# Designing an antibody Fv against Peroxisomal protein 2

Target, Peroxisomal protein 2 from Schizosaccharomyces pombe: MTHNTMLQRFNGLLEPTHLYIVSVVAYSACNRPDKISGIAKEAMEHVGPSIYPKLREALVKSSPLVGFPRTINSLREMTTNIPPPFPDEFARAADADIDTGKRGKIYFEKTYGKVTQRVLRSMQSSSLDLANIALDYAYGKVLSFNEVVSPLETSLMIIAALVPQDVNPQLRGHLKGALNHGATKEQVMSARNIALEISKECGIQFKGDIETL

Starting binder, with heavy (HC) and light (LC) chains each numbered sequentially: VH: EVQLVQSGAEVKKPGSSVKVSCKASGGRFSDYAISWVRQAPGQGLEWMGVIIPIFGTANYAQKFQGRVTITADESTSTAYMELSSLRSEDTAVYYCARDLWFSYDYFDYWGQGTLVTVSS VL: NFMLTQPHSVSESPGKTVTISCTRSSGSIADNYVQWYQQRPGSAPTTVIYEDNQRPSGVPDRFSGSIDSSSNSASLTISGLKTEDEADYYCQSYDSSNHEWVFGGGTKLTVL

The predicted pose of the binder on its target:
């Protein structure tokens, strides 16, 4: 590689904060937690220490997509290799006072737009329980909490989590869903392309071409 | 290049069955749904059903429920539509179409069509 | 549980503009996206508009789609008509209640 930093490697594809969110989540999804601390250090140097809680939240938010084991290992790499710049806290503490199920439903509907009912019905046809868990847990408690990582940033994070998993039907929905959450076509394709390059570096073997807009 | 190539024309007797194939290329078969649409001579388009590979399930239009079976073979990237208890009004061109089920409301590619003639 | 109604035929001269309507019988036209397909004689349909107003790659920008909630209808508009636009046109939408794709009855466009 002729470039040592993520910023140099992917120059101009995304603003730095988005680049670092996409990068840490893509490596986490590839089971490369060893890459996370270097990226977090670079992010703190270029953006400042305030990015640390954003990267931590992006990794936490990725857990329904990446899975808890890989997420735990990725978070551990940050905390053991970087002195935390701020005390940890319960970011979702105020959620005790709101209907997160309704918040999740609204977020799900914004993601899928007019195809929402078809998507929901299709999940229900496989498992009523999984469809409920997706809405109540994944969307309600995790993805629709946007006080630290915005809906746009969350959509780019989702793309980064899904590309390494080789799941085009789900990825296609979230490529389009990112536009609905305010990402530009350029931001969406950049997030997808960065995650694809990271996946190839990590040795992920794809069974075919990865979805585009 | 995405292509949907269908099996050739068939002539059938009333009461029999027909099975039309639709081979997909230029993409990963399991990433897309395949819808089936027919068109009787001089008539409009009529949706018959869909196979949705991610769920391994098919959904059928109410009109065809009980007579139509839609299946897929991922190893050959081929979808099949079988229509049983054929009648003369089943004479039609049968199309397969690639259906972007979860993401978009649209059929992006269509097969060339298969004429099925049901004659006594 | 709804029907999509189109005029049986429309005609217009080359270079002019035509609009083909698609009226939904029950529920709101805005609840589900509307697609438009072009079918030339002897050929398979092709998509000219998806999701109300989007054009697939390769479809000229003289094709446009719109939704009018007040008349509960969708419209396909073709400006700068060409003789190759002579075809049958079908609207389509999803019936969420019955889990079926619904096509309109079709409109024969003649370019005179």
């Amino acid at each position: 590689m002729t470039h040592n930093t993520m910023l140099q490697r992917f120059n101009g594809l995304l603003e730095p904060t988005h680049l670092y969110i996409v990068s840490v989540v893509a490596y986490s999804a590839c089971n490369r937690p060893d890459k996370i601390s270097g990226i977090a250090k670079e992010a703190m140097e270029h953006v400042g220490p305030s990015i640390y809680p954003k990267l931590r939240e992006a990794l936490v938010k990725s857990s329904p997509l990446v899975g808890f084991p890989r997420t735990i290992n990725s978070l551990r790499e940050m905390t053991t290799n970087i002195p935390p710049p701020f005390p940890d806290e319960f970011a979702r503490a105020a959620d005790a006072d709101i209907d997160t199920g309704k918040r999740g439903k609204i977020y799900f509907e914004k993601t899928y737009g007019k195809v929402t009912q078809r998507v929901l019905r299709s999940m229900q046809s496989s498992s009523l329980d999984l469809a409920n868990i997706a809405l109540d847990y994944a969307y309600g408690k995790v993805l629709s909490f946007n006080e630290v990582v915005s809906p746009l940033e969350t959509s780019l994070m989702i793309i980064a989590a899904l590309v390494p998993q080789d799941v085009n039907p789900q990825l296609r929905g979230h490529l389009k869903g990112a536009l609905n959450h305010g990402a530009t076509k350029e931001q969406v394709m950049s997030a997808r392309n960065i995650a694809l390059e990271i996946s190839k570096e990590c040795g992920i073997q794809f069974k075919g071409d990865i979805e585009t807009l | 290049e995405v292509q949907l190539v269908q099996s050739g024309a068939e002539v059938k007797k009333p009461g029999s069955s027909v099975k039309v194939s639709c081979k997909a290329s230029g993409g990963r078969f399991s990433d897309y749904a395949i819808s089936w649409v027919r068109q009787a001579p001089g008539q409009g388009l009529e949706w018959m059903g869909v196979i949705i590979p991610i769920f391994g399930t098919a959904n059928y239009a109410q009109k065809f429920q009980g007579r139509v079976t839609i299946t897929a073979d991922e190893s050959t990237s081929t979808a099949y539509m079988e229509l049983s208890s054929l009648r003369s009004e089943d004479t039609a061109v049968y199309y397969c179409a690639r259906d972007l089920w979860f993401s978009y409301d649209y059929f992006d590619y269509w097969g060339q069509g298969t004429l099925v003639t049901v004659s006594s | 549980n709804f029907m999509l109604t189109q005029p049986h035929s429309v005609s217009e001269s080359p270079g002019k503009t035509v609009t083909i309507s698609c009226t939904r019988s029950s529920g709101s036209i805005a609840d589900n996206y509307v697609q438009w397909y072009q079918q030339r004689p002897g050929s398979a349909p092709t998509t000219v508009i998806y999701e109300d107003n989007q054009r697939p790659s390769g479809v000229p920008d003289r094709f446009s789609g719109s939704i009018d909630s007040s008349s509960n209808s969708a419209s396909l508009t073709i400006s700068g008509l060409k003789t190759e636009d002579e075809a049958d046109y079908y609207c389509q939408s999803y019936d969420s209640s019955n889990h079926e794709w619904v096509f309109g009855g079709g409109t024969k466009l003649t370019v005179l």

All structures and outcomes here come from computer prediction, not from experiment.

## The CDR-H3 loop and its neighbours

Problem 1. HC F102 rests on target P169, while HC Y104 lies against R172 and K176 and bonds through its backbone to R118. Is HC F102V/Y104W predicted to bind better, worse or the same as the start?

Solution. About the same, so the start remains the baseline. HC V102 only grazes target V119, while HC W104 keeps the packing and hydrogen-bonds to the R172 backbone. Losses and gains may cancel.

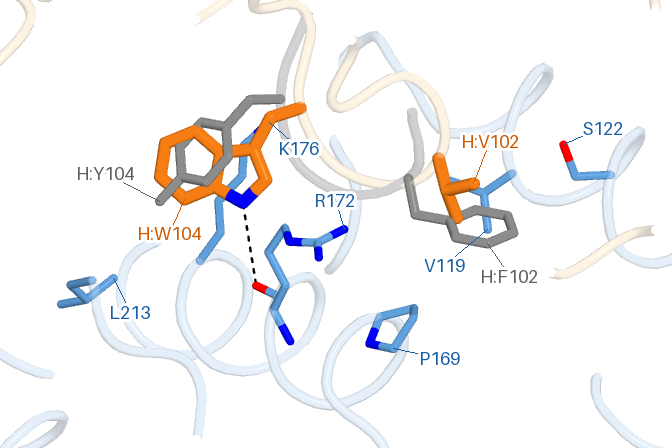
HC F102V/Y104W, with old side chains gray, new ones orange, and target residues, including V119, P169, R172 and K176, blue. These views use one predicted model apiece and draw its polar contacts as dashes; the discussion ignores those that don't recur across predictions.

Problem 2. HC D105 forms a salt bridge with target R118, and LC Y33 covers target K114 and V115. Would modelled binding be better or worse after HC D105M with LC Y33Q?

Solution. Far worse, and the baseline stays. No reliable pose emerges, so the new contacts are unknown. Losing the charge, the aromatic ring or both could be responsible.

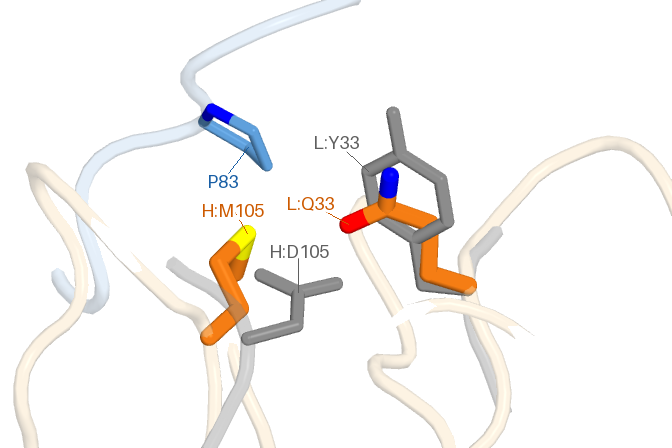
HC D105M and LC Y33Q, with the old binder laid onto the new pose and target P83 drawn.

Problem 3. HC A33 has no stable contact, while HC S103 touches target R172 and hydrogen-bonds to G173 and K176. Is predicted binding gained or reduced with HC A33T/S103G?

Solution. Gained, and both edits enter the baseline. HC T33 brushes target R118, and HC G103 keeps the backbone bond to K176. HC D99 gains a salt bridge with target R118, and HC L100 a backbone bond to R172. Glycine may let the loop settle more closely, though neither edit is tested alone.

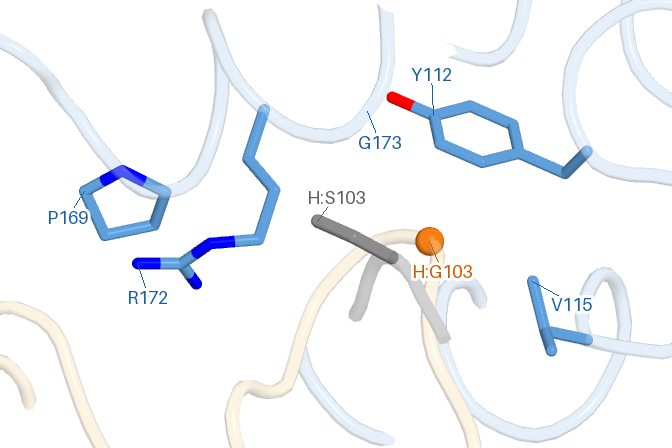
HC S103G near target P169, R172 and G173.

Problem 4. HC T33 skims target R118, HC D99 pairs with that arginine, and HC L100 packs and bonds with target R172. Should we expect HC T33A/D99E/L100P to bind better, worse or the same?

Solution. Better, and this becomes the baseline. HC A33 loses contact, E99 retains the salt bridge, and P100 rests on target R172 without the backbone bond. The contacts do not explain the gain, though proline might stiffen the loop usefully.

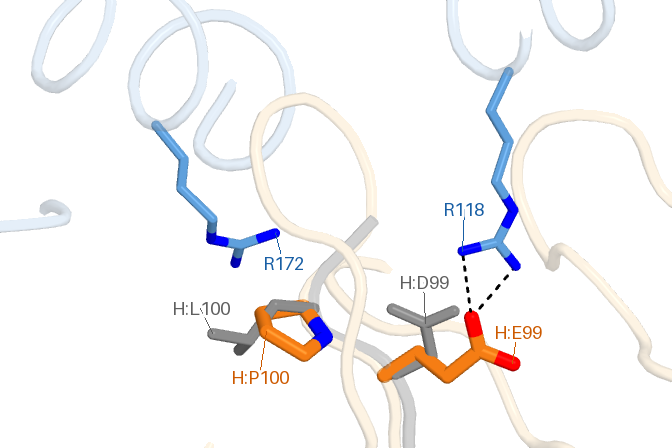
HC D99E/L100P with target R118 and R172.

## Around target P169 and K176

Problem 5. HC D31 hydrogen-bonds to target N168 and R172 and touches P169. LC E51 forms a salt bridge with target K176. Would predicted binding be better or worse after HC D31E with LC E51Y?

Solution. Far worse, so both edits are dropped. HC E31 keeps only the P169 contact, and LC Y51 meets K176 through packing and a hydrogen bond. The pose shifts, and HC E99 loses its bridge to target R118. The longer acid may fit poorly, or the lysine may need a charged partner.

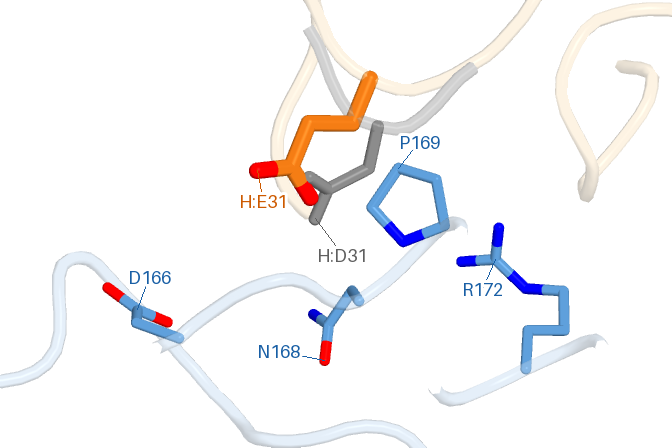
HC D31E with target D166, N168, P169 and R172.

Problem 6. HC F55 lies on target S122 and S126, HC E99 pairs with R118, and HC P100 touches R172. HC W101 contacts target P169 and R172, while HC F102 meets V119, P169 and Q170. Is computed binding gained or reduced with HC F55S/E99D/P100L/W101Y/F102W?

Solution. Gained slightly, and all these edits carry forward. HC S55 loses contact, D99 keeps the bridge, L100 restores its backbone bond to target R172, and HC Y101 stays on P169. HC W102 extends its packing to target Y112, S122 and M123 and hydrogen-bonds to Y112. Its larger ring, with an NH donor, plausibly fills this site better, but its contribution is not isolated.

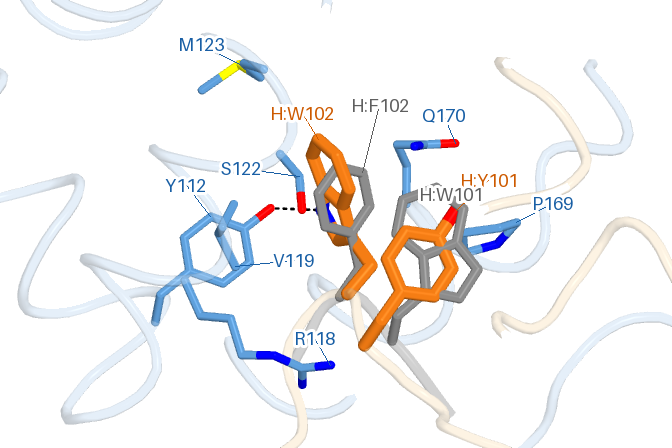
HC W101Y/F102W among target Y112, V119, S122, M123, P169 and Q170.

## The rim of the interface

Problem 7. HC V50, HC S55 and LC N98 have no lasting contact with the target. Is HC V50E/S55F with LC N98D predicted to be better, worse or the same?

Solution. Much the same, and the baseline holds. HC E50 forms a salt bridge with target R118, HC F55 grazes S126 and Q170, and LC D98 stays clear. Target R118 already has acidic partners, so another may add little.

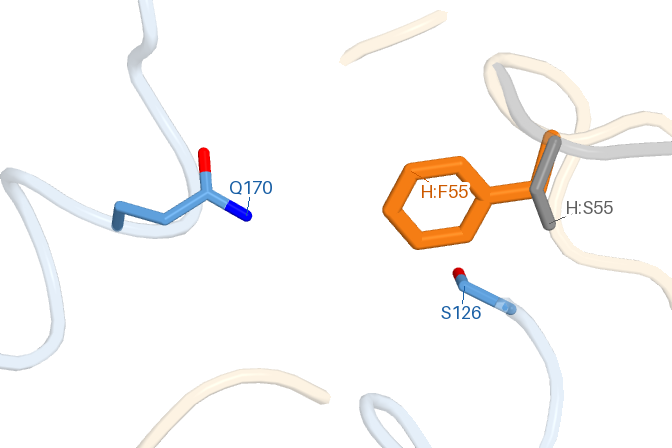
HC S55F with target S126 and Q170.

Problem 8. LC N32 only brushes target K114. Would the binder be expected to bind better or worse after LC N32H?

Solution. Neither, it should be similar, and the edit is not kept. Histidine touches the lysine just as lightly. Hydrogen bonds appear from HC T57 to target S125 and from HC N59 to target R121, apparently without benefit.

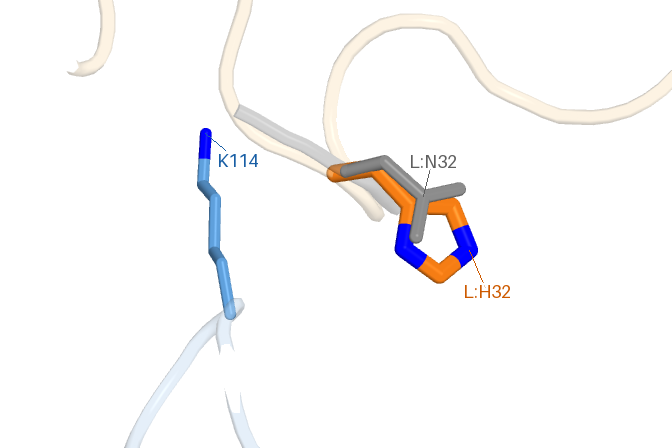
LC N32H beside target K114.

Problem 9. HC G27 makes no consistent contact. Is modelled binding gained or reduced with HC G27Y?

Solution. Neither; it is essentially unchanged, and the baseline stays. The new tyrosine finds no target partner, which may be why. Elsewhere, HC Y32 bonds to target E211 and LC H99 to target R121, while LC S96 leaves target Q117.

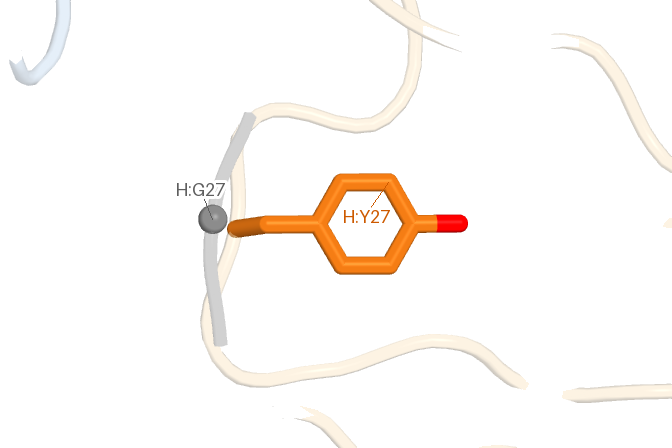
HC G27Y, with no target residue close enough to draw.

Problem 10. HC S55 has no steady hold on the target. Does HC S55H come out better, worse or the same in the prediction?

Solution. About the same, so serine remains. Histidine just reaches target S122 and S126, probably too lightly to matter.

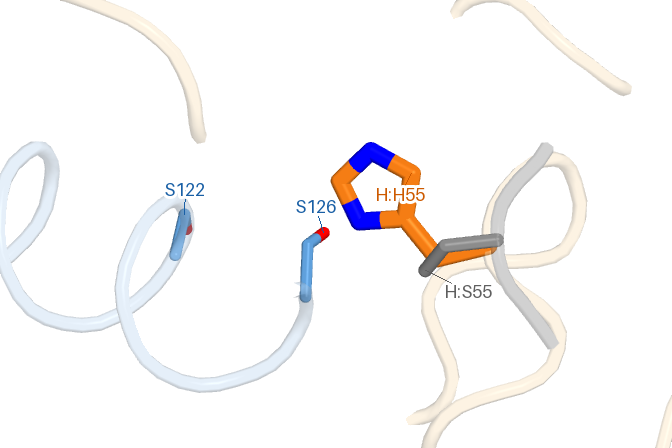
HC S55H near target S122 and S126.

Problem 11. HC S55 is still unengaged, and LC Y33 rests against target K114 and V115. Would computed binding be better or worse after HC S55F with LC Y33W?

Solution. Neither, and the baseline is retained. HC F55 settles on target S122 and S126, while LC W33 keeps K114 but loses V115. Backbone bonds in CDR-H3 also rearrange, so these exchanges may balance out.

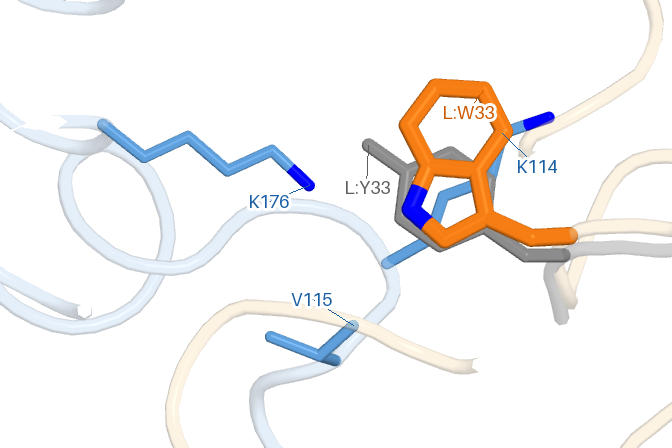
LC Y33W with target K114, V115 and K176.

Problem 12. Neither HC G27 nor HC S55 reliably touches the target. Is predicted binding gained or reduced with HC G27Y/S55G?

Solution. Gained slightly, giving a new baseline. Neither new residue makes a stable contact. HC Y32 bonds to target E211, and HC W102 stops packing against target Y112. HC G27Y alone gives that same bond without a gain, so the glycine or the combination may act through loop shape. The contacts leave this open.

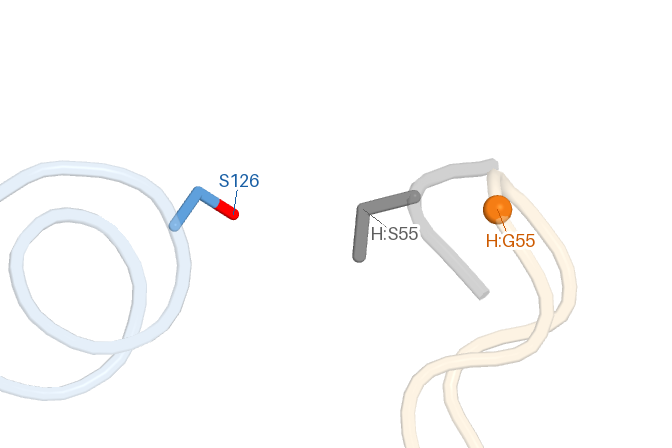
HC S55G near target S126.

## CDR-H2 and the base of CDR-H3

Problem 13. HC T57 grazes target S125. HC Y104 lies on target R172 and K176 with a backbone bond to R118, and HC D105 forms a salt bridge with R118. Is HC T57A/Y104W/D105E expected to bind better, worse or the same?

Solution. Worse, and the edits are discarded. HC A57 loses contact, and HC W104 keeps its packing but bonds to the target R172 backbone instead. HC E105 trades the salt bridge for contact with target V115, and HC L100 moves from R172 to R118. Since HC Y104W is tolerated in trial 1, the lost bridge is a likely, though unproven, cause.

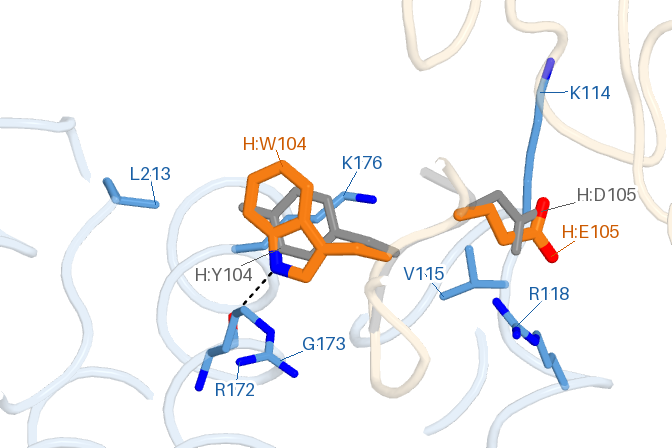
HC Y104W/D105E with target V115, R118, R172 and K176.

Problem 14. HC Y27 and G55 lack stable contacts, and HC T57 lightly touches target S125. Would modelled binding be better or worse after HC Y27G/G55F/T57A?

Solution. Slightly worse, so the baseline stands. HC G27 stays clear, HC F55 skims target S122 and S126, and HC A57 still brushes S125. HC Y32 loses its bond to target E211, while HC W102 regains packing on Y112. Removing the edits of trial 12 may undo their small benefit, but HC T57A could also contribute.

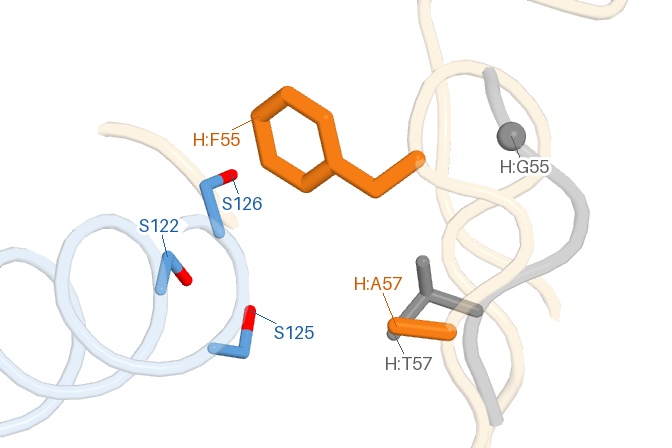
HC G55F/T57A with target S122, S125 and S126.

## The whole interface

The best design comes from trial 12 and is predicted to bind far better than the start. Its net edits are HC G27Y/F55G/W101Y/F102W/S103G.

Final binder: VH: EVQLVQSGAEVKKPGSSVKVSCKASGYRFSDYAISWVRQAPGQGLEWMGVIIPIGGTANYAQKFQGRVTITADESTSTAYMELSSLRSEDTAVYYCARDLYWGYDYFDYWGQGTLVTVSS VL: NFMLTQPHSVSESPGKTVTISCTRSSGSIADNYVQWYQQRPGSAPTTVIYEDNQRPSGVPDRFSGSIDSSSNSASLTISGLKTEDEADYYCQSYDSSNHEWVFGGGTKLTVL

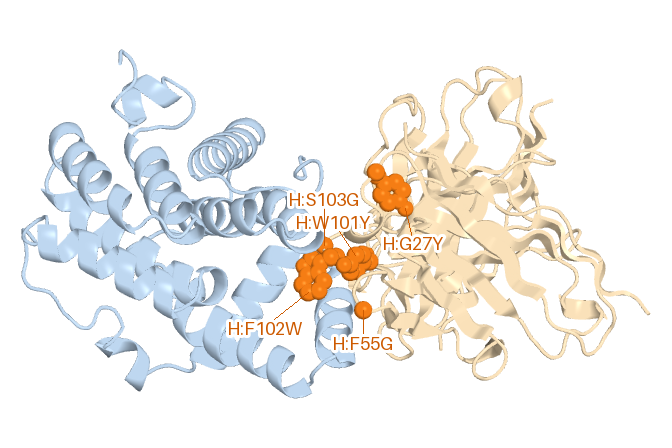
The final complex, with the target pale blue, the binder pale orange, and side chains that differ from the start as orange spheres.

The predictions favor acids facing the target's basic residues: HC D99 and D105 at R118, LC E51 at K176, and LC D52 at K114. Glutamate also keeps the bridge at HC 99. HC R28 supplies a positive charge for target D166, and the short HC D31 hydrogen-bonds to target N168.

They also favor an aromatic CDR-H3 around a small HC G103. HC Y101 covers target P169, HC W102 fills the space by V119, M123 and P169, and HC Y104 lies along R172 and K176. An aromatic ring at LC 33 covers target K114.

Light rim contacts, bulk at HC 55 and another acid for target R118 bring no clear predicted gain. The edits to avoid are those that disturb HC D31, HC D105 or LC E51, or remove the ring at LC 33, although each of these warnings comes from edits made in combination.